Substitutions in an antibody Fv against an HxlR-type protein

Target, an HTH hxlR-type domain-containing protein from Actinomycetes: MAAIALTDLPGRPCPIAAALEVVGERWALLVVREITLGATRFTDIVRGTGAPRDRIAARLKTLEAEGIVMRVPRTPHRDEYALTDAGRALRPVLAALLAWGAQHAVASDEAVPPHDHDRTTEESR

Starting antibody Fv: VH: QVQLVQSGAEVKKPGSSVKVSCKASGYTFSNSAISWVRQAPGQGLEWMGRIIPYLGKTNYAQKFQGRVTITADKSTSTAYMELSSLRSEDTAVYYCARPIEPFSFPGGMDYWGQGTTVTVSS VL: QSVLTQPPSASGTPGQRVTISCSGSSSLGPDNLVNWYQQLPGTAPKLLIYDNNKRPRGVPDRFSGSKSGTSASLAISGLQSEDEADYYCAAVNWSSKSLVFGGGIKLTVL

The site includes a helix ending in Thr36 and Leu37, the following loop with Gly38 and Thr40, and a helical surface where Arg88 and Arg91 give way to nonpolar Leu94, Ala95 and Leu98. Val72, Arg74 and Ala82 face the light chain. Antibody residues carry H: (heavy) or L: (light), target residues have no prefix, and numbering is sequential along each chain. Nothing here is measured: all structures and effects on binding are computed. Each trial is compared with the reference, the best design so far, initially the starting Fv.

Trial 1. H:Phe103 lies against Thr36, Leu37, Leu94, Ala95 and Leu98, and H:Phe105 against Leu37 and Gly38. Does H:F103Y + H:F105Y make the association less stable?

Prediction: Yes, it becomes less stable. The variant cannot be placed reliably on the target. Added hydroxyls may be costly on this largely nonpolar surface, but the two effects cannot be separated.

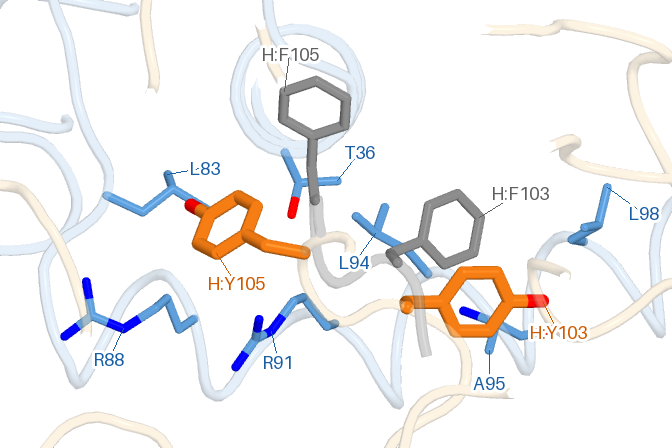
H:F103Y + H:F105Y overlaid on the reference pose near Thr36, Arg91 and Leu98, with old side chains gray, new ones orange and target residues blue. Dashes in these pictures mark polar contacts in a single prediction; a bond that most other predictions lack is treated as absent in the text.

Trial 2. H:Phe105 covers Leu37 and Gly38. Is H:F105E expected to increase affinity?

Prediction: No, a decrease is expected. The new geometry is uncertain, but a carboxylate is plausibly a poor replacement for a ring beside a leucine.

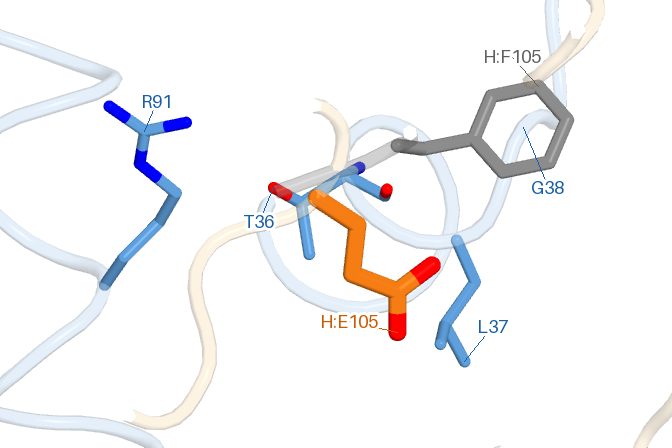
H:F105E overlaid on the reference pose near Thr36, Leu37 and Gly38.

Trial 3. L:Asp31 touches Val72 and Ala82 and forms a salt bridge with Arg74, while L:Lys97 hydrogen-bonds to the Gly38 backbone. Any binding penalty from L:D31W + L:K97T?

Prediction: Yes, a penalty. No dependable structure emerges. Either substitution could remove a polar contact, and tryptophan may also be too bulky here.

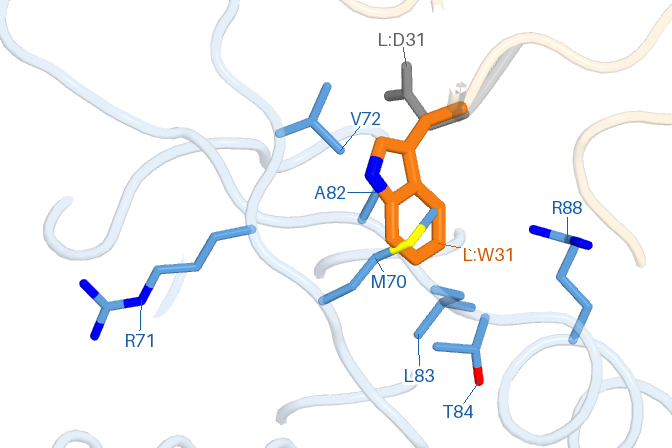
L:D31W overlaid on the reference pose near Met70, Val72 and Ala82.

Trial 4. H:Ser104 hydrogen-bonds to Arg91. Does H:S104E destabilize the association?

Prediction: Yes, stability falls, and the binding geometry is unresolved. Glutamate could in principle pair with arginine, but it may be too long for the space serine occupies.

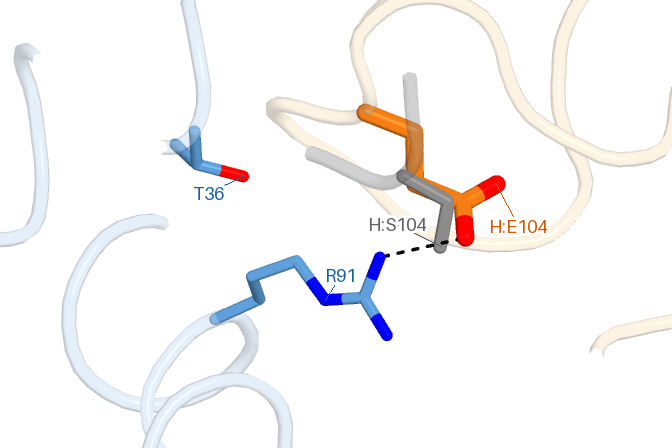
H:S104E beside Thr36 and Arg91.

Trial 5. H:Ser30 grazes Leu98, while H:Phe103 sits among the leucines with its backbone hydrogen-bonded to Thr36. Should H:S30T + H:F103Y raise affinity?

Prediction: No, affinity is expected to drop. The new contacts are uncertain. Sharing H:F103Y with trial 1 casts suspicion on the tyrosine, though neither trial isolates it.

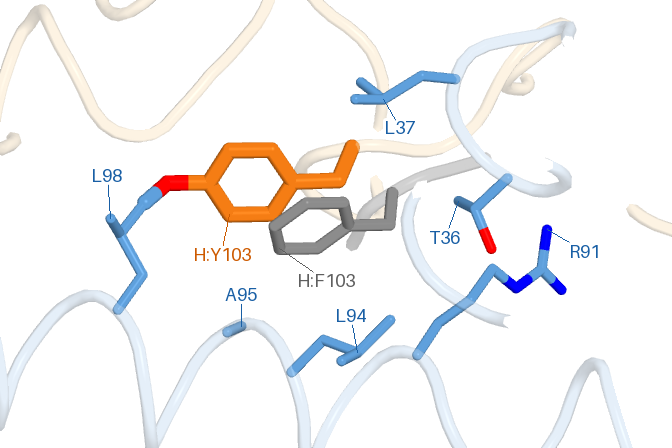
H:F103Y among Thr36, Leu37, Leu94 and Leu98.

Trial 6. L:Lys97 reaches the Gly38 backbone. Is there a binding penalty from L:K97T alone?

Prediction: Yes, there is. The model gives no trustworthy placement, but threonine is probably too short to make the same hydrogen bond. This substitution could account for trial 3, leaving the effect of L:D31W unknown.

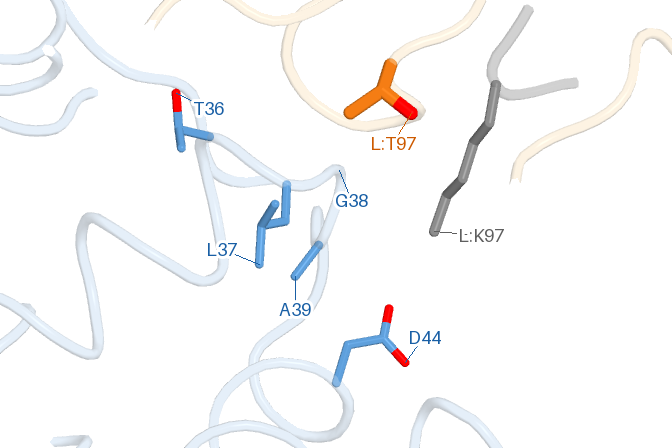
L:K97T overlaid on the reference pose near Gly38, Ala39 and Asp44.

Trial 7. H:Lys57 rests against Leu37. Does H:K57I make the complex less stable?

Prediction: No, it becomes far more stable, and this variant is now the reference. H:Ile57 only brushes Leu37 and Arg119, while H:Pro102 gains contact with Arg91 and L:Pro30 with Met70. Such modest contacts hardly explain so large a gain. Removing a positive charge near a leucine and an arginine may contribute.

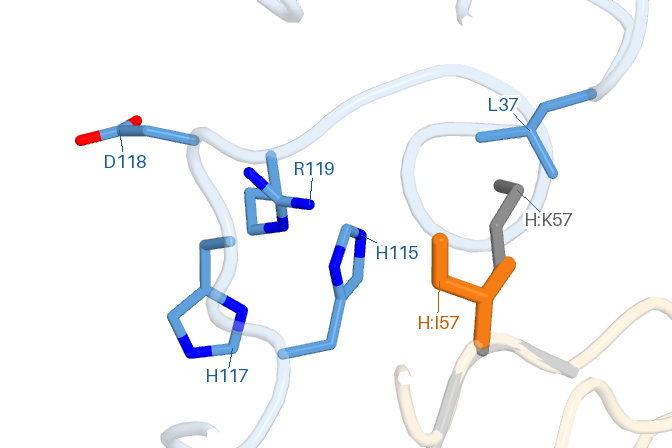
H:K57I with Leu37, His117 and Arg119.

Trial 8. In this reference, H:Phe103 touches Leu94, Ala95 and Leu98 and keeps its backbone bond to Thr36. Is H:F103Y alone expected to increase affinity?

Prediction: No, a decrease is expected. The antibody shifts, and tyrosine meets Thr36, Leu37, Leu94 and Leu98 without the backbone bond or the Ala95 contact. Arg91 loses H:Pro102 but gains a salt bridge to L:Asp51. Accommodating the hydroxyl at the ring's tip may disturb the loop's fit.

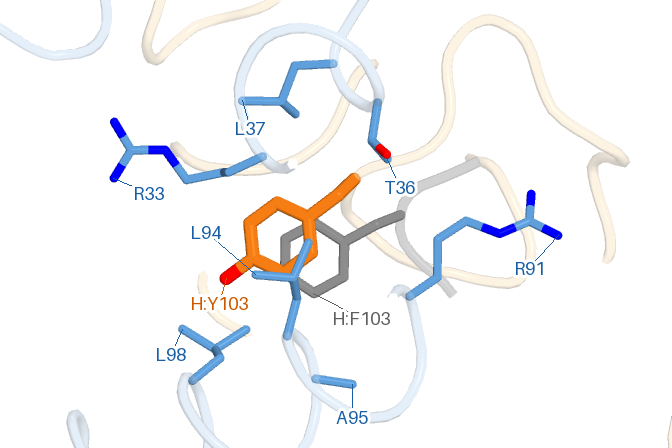
H:F103Y with Thr36, Leu37, Leu94, Ala95 and Leu98.

Trial 9. L:Ser96 has no persistent contact with the target. Any cost to binding from L:S96Y?

Prediction: Yes, a cost. Tyrosine finds no lasting partner either, but the antibody moves. H:Phe103 gains Leu37, while the salt bridge from L:Lys97 to Asp44 and both proline contacts gained in trial 7 disappear. The bulky ring may act indirectly, by displacing its neighbors.

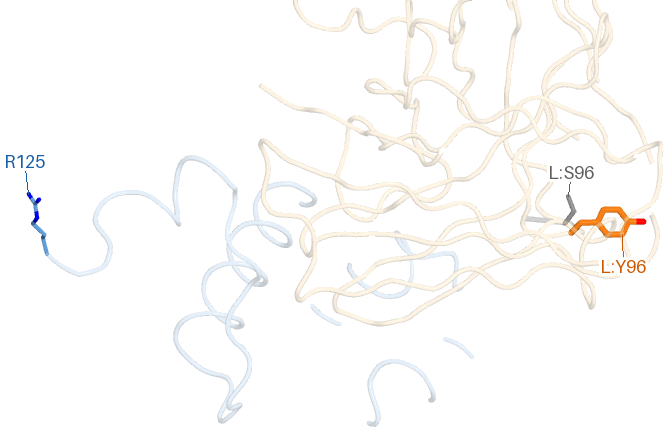
L:S96Y with Arg125.

Trial 10. L:Asp31 pairs with Arg74 and touches Val72 and Ala82, and L:Leu33 leans on Arg88. Does L:D31G + L:L33E make the association less stable?

Prediction: No, it becomes more stable, and both substitutions join the reference. L:Glu33 forms a salt bridge with Arg91. L:Gly31 only skims the surface, while L:Asn32 now hydrogen-bonds to Arg74. H:Ile57 and H:Phe103 settle against Leu37, although H:Phe103 loses Ala95 and its backbone bond, and H:Pro102 loses Arg91. An acid plausibly suits this arginine-rich patch, and glycine may let the loop adjust, but neither can be credited alone.

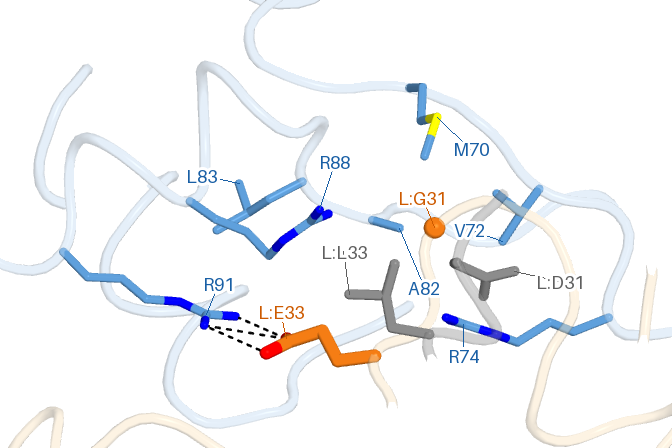
L:D31G + L:L33E with Arg74, Ala82, Arg88 and Arg91.

Trial 11. H:Gly56 makes no regular target contact, and L:Glu33 pairs with Arg91. Is higher affinity expected from H:G56I + L:E33Y?

Prediction: No, lower affinity is expected. H:Ile56 stays unengaged. In a shifted complex, L:Tyr33 hydrogen-bonds to Asp85 and lies against Arg88, but the salt bridge is gone, as is a backbone bond between H:Phe105 and Thr36. Losing the charge is a plausible cause, though replacing glycine could also matter.

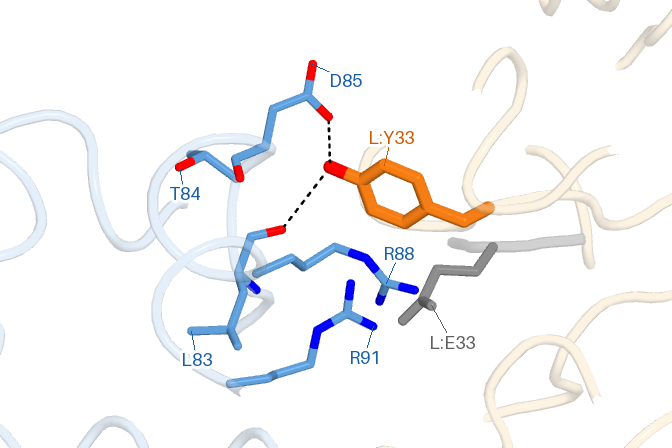
L:E33Y with Asp85, Arg88 and Arg91.

Trial 12. H:Phe103 now contacts Thr36, Leu37, Leu94 and Leu98, while L:Pro30 lightly touches Met70 and Val72. Any binding penalty from H:F103Y + L:P30D?

Prediction: None, and no bonus either, so the reference stands. The antibody repositions, with tyrosine keeping Leu37 and Leu98 and H:Pro102 also reaching Leu98. L:Asp30 remains peripheral. Either the aspartate offsets the cost seen in trial 8, or this reference tolerates tyrosine better.

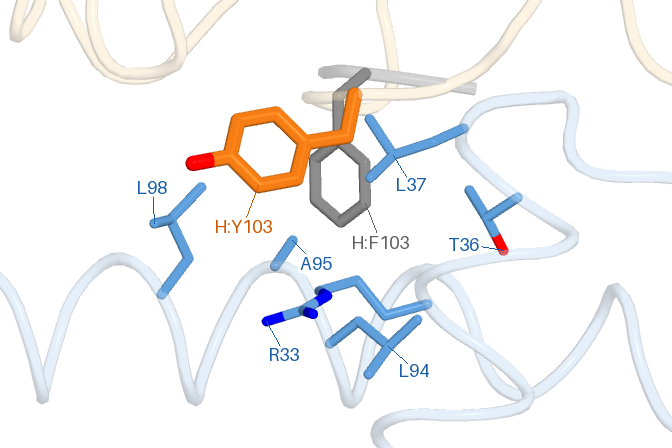
H:F103Y near Leu37, Leu94 and Leu98.

Trial 13. H:Phe103 spans Thr36 and the same leucines. Does H:F103T destabilize the complex?

Prediction: No, stability is about the same, and the reference keeps phenylalanine. Threonine touches Leu94 and Ala95 and hydrogen-bonds to the Arg91 backbone. H:Tyr54 picks up Leu98 and H:Phe105 picks up Leu37, while hydrogen bonds from H:Arg50 to Leu37 and L:Lys97 to Thr40 are lost. These exchanges seem to balance, so a ring is not essential here.

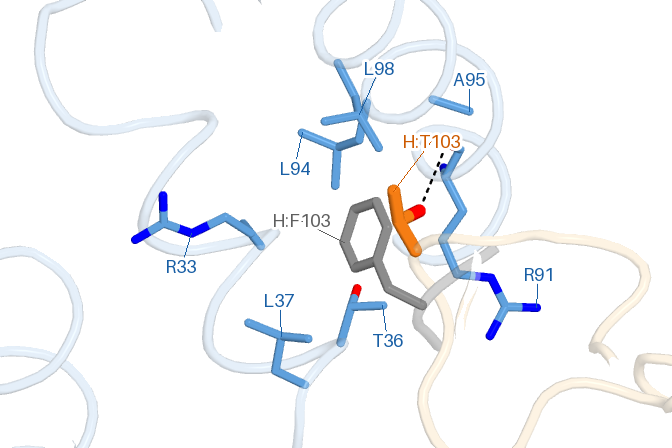
H:F103T with Arg91, Leu94 and Ala95.

Trial 14. H:Phe105 shares a backbone hydrogen bond with Thr36, and L:Asn52 just reaches Arg88. Should H:F105Q + L:N52Y increase affinity?

Prediction: No, a decrease is expected. L:Tyr52 hydrogen-bonds to Asp85, but H:Gln105 only grazes Thr36. H:Arg50, L:Trp94 and L:Lys97 lose contacts along the stretch from Leu37 to Thr40. Together with trial 2, this suggests that phenylalanine helps organize the region, although L:N52Y may share the blame.

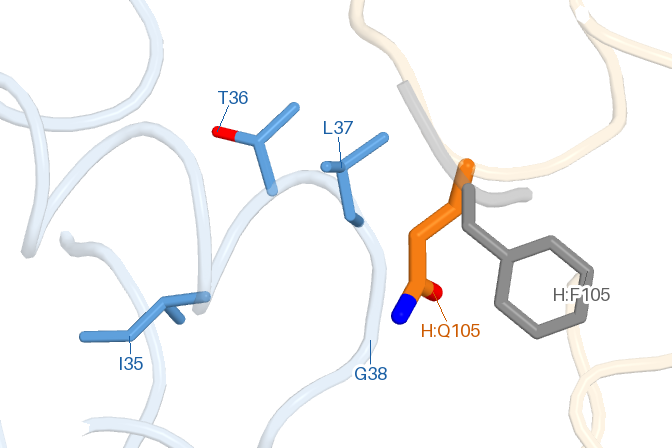
H:F105Q beside Thr36, Leu37 and Gly38.

Trial 15. L:Trp94 lies against Gly38, Thr40 and Arg74, and L:Lys97 hydrogen-bonds to Gly38 and Thr40. Does L:W94Y + L:K97Y carry a binding penalty?

Prediction: Yes, it does. L:Tyr94 keeps Thr40 and Arg74, and L:Tyr97 touches Gly38 without lysine's hydrogen bonds. Their loss is a likely cause, consistent with trial 6, but the smaller ring of L:Tyr94 may contribute.

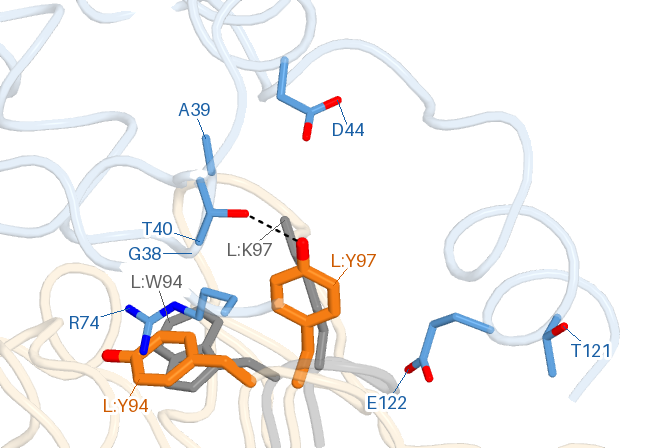
L:W94Y + L:K97Y with Gly38, Thr40, Asp44 and Arg74.

Trial 16. H:Tyr54 rests on Ala102. Does H:Y54M make the association less stable?

Prediction: No, it becomes more stable, and methionine enters the reference. The antibody shifts, leaving H:Met54 in only light contact with Leu98 and Ala102. The contacts do not explain the gain, though a flexible nonpolar side chain may ease the fit against this helix.

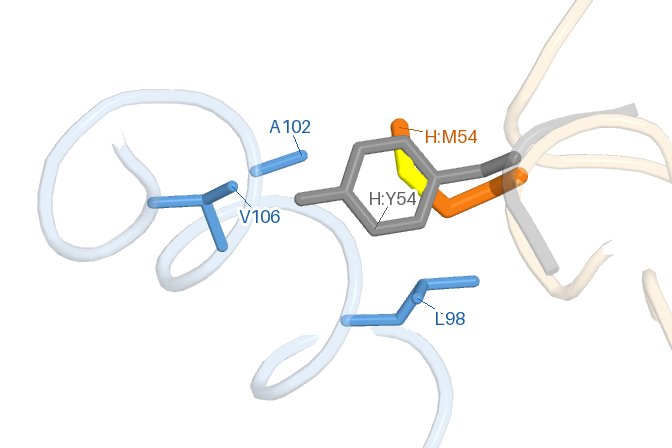
H:Y54M with Leu98, Ala102 and Val106.

Trial 17. H:Gly56 still has no consistent partner on the target. Is H:G56Q expected to increase affinity?

Prediction: No, little change is expected, and the reference keeps glycine. Glutamine also fails to engage the target and probably faces solvent.

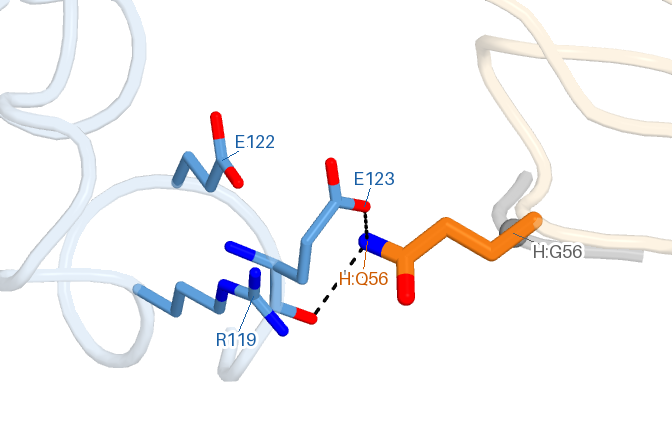
H:G56Q with Arg119, Glu122 and Glu123.

The best design overall is that of trial 16, carrying H:Y54M + H:K57I + L:D31G + L:L33E. It is predicted to bind far better than the starting Fv, and its interface is modelled with confidence.

Final antibody Fv: VH: QVQLVQSGAEVKKPGSSVKVSCKASGYTFSNSAISWVRQAPGQGLEWMGRIIPMLGITNYAQKFQGRVTITADKSTSTAYMELSSLRSEDTAVYYCARPIEPFSFPGGMDYWGQGTTVTVSS VL: QSVLTQPPSASGTPGQRVTISCSGSSSLGPGNEVNWYQQLPGTAPKLLIYDNNKRPRGVPDRFSGSKSGTSASLAISGLQSEDEADYYCAAVNWSSKSLVFGGGIKLTVL

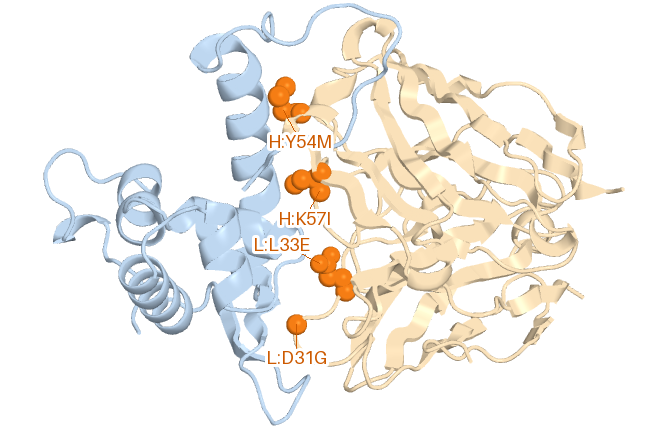
The whole final complex, with the target pale blue, the antibody pale orange and side chains that differ from the start as orange spheres.

Against this target, the predictions favor nonpolar side chains around Leu37 and the helix from Leu94 to Ala102. H:Leu55 and H:Ile57 cover Leu37, with isoleucine much preferred to lysine. H:Pro102 meets Ala95, H:Phe103 spans the leucines, and H:Met54 is preferred to tyrosine at the edge. Threonine can stand in for H:Phe103, whereas tyrosine alone is unfavorable.

Around the arginines, they favor well-placed polar partners: H:Glu101 and L:Glu33 for Arg91, L:Asp51 for Arg88, and L:Asn32 for Arg74. The benefit of L:Glu33 is seen only together with L:Gly31. From Thr36 to Asp44, they favor keeping H:Phe105 and L:Trp94 against Gly38, the hydrogen bond from H:Arg50 to the Leu37 backbone, and the long, positive L:Lys97, which reaches Gly38 and Asp44.

The predictions argue against shortening L:Lys97 to threonine, putting tyrosine in place of L:Ser96, or replacing H:Ser104 or H:Phe105 with glutamate. A nearby target arginine is not enough to make an acid favorable.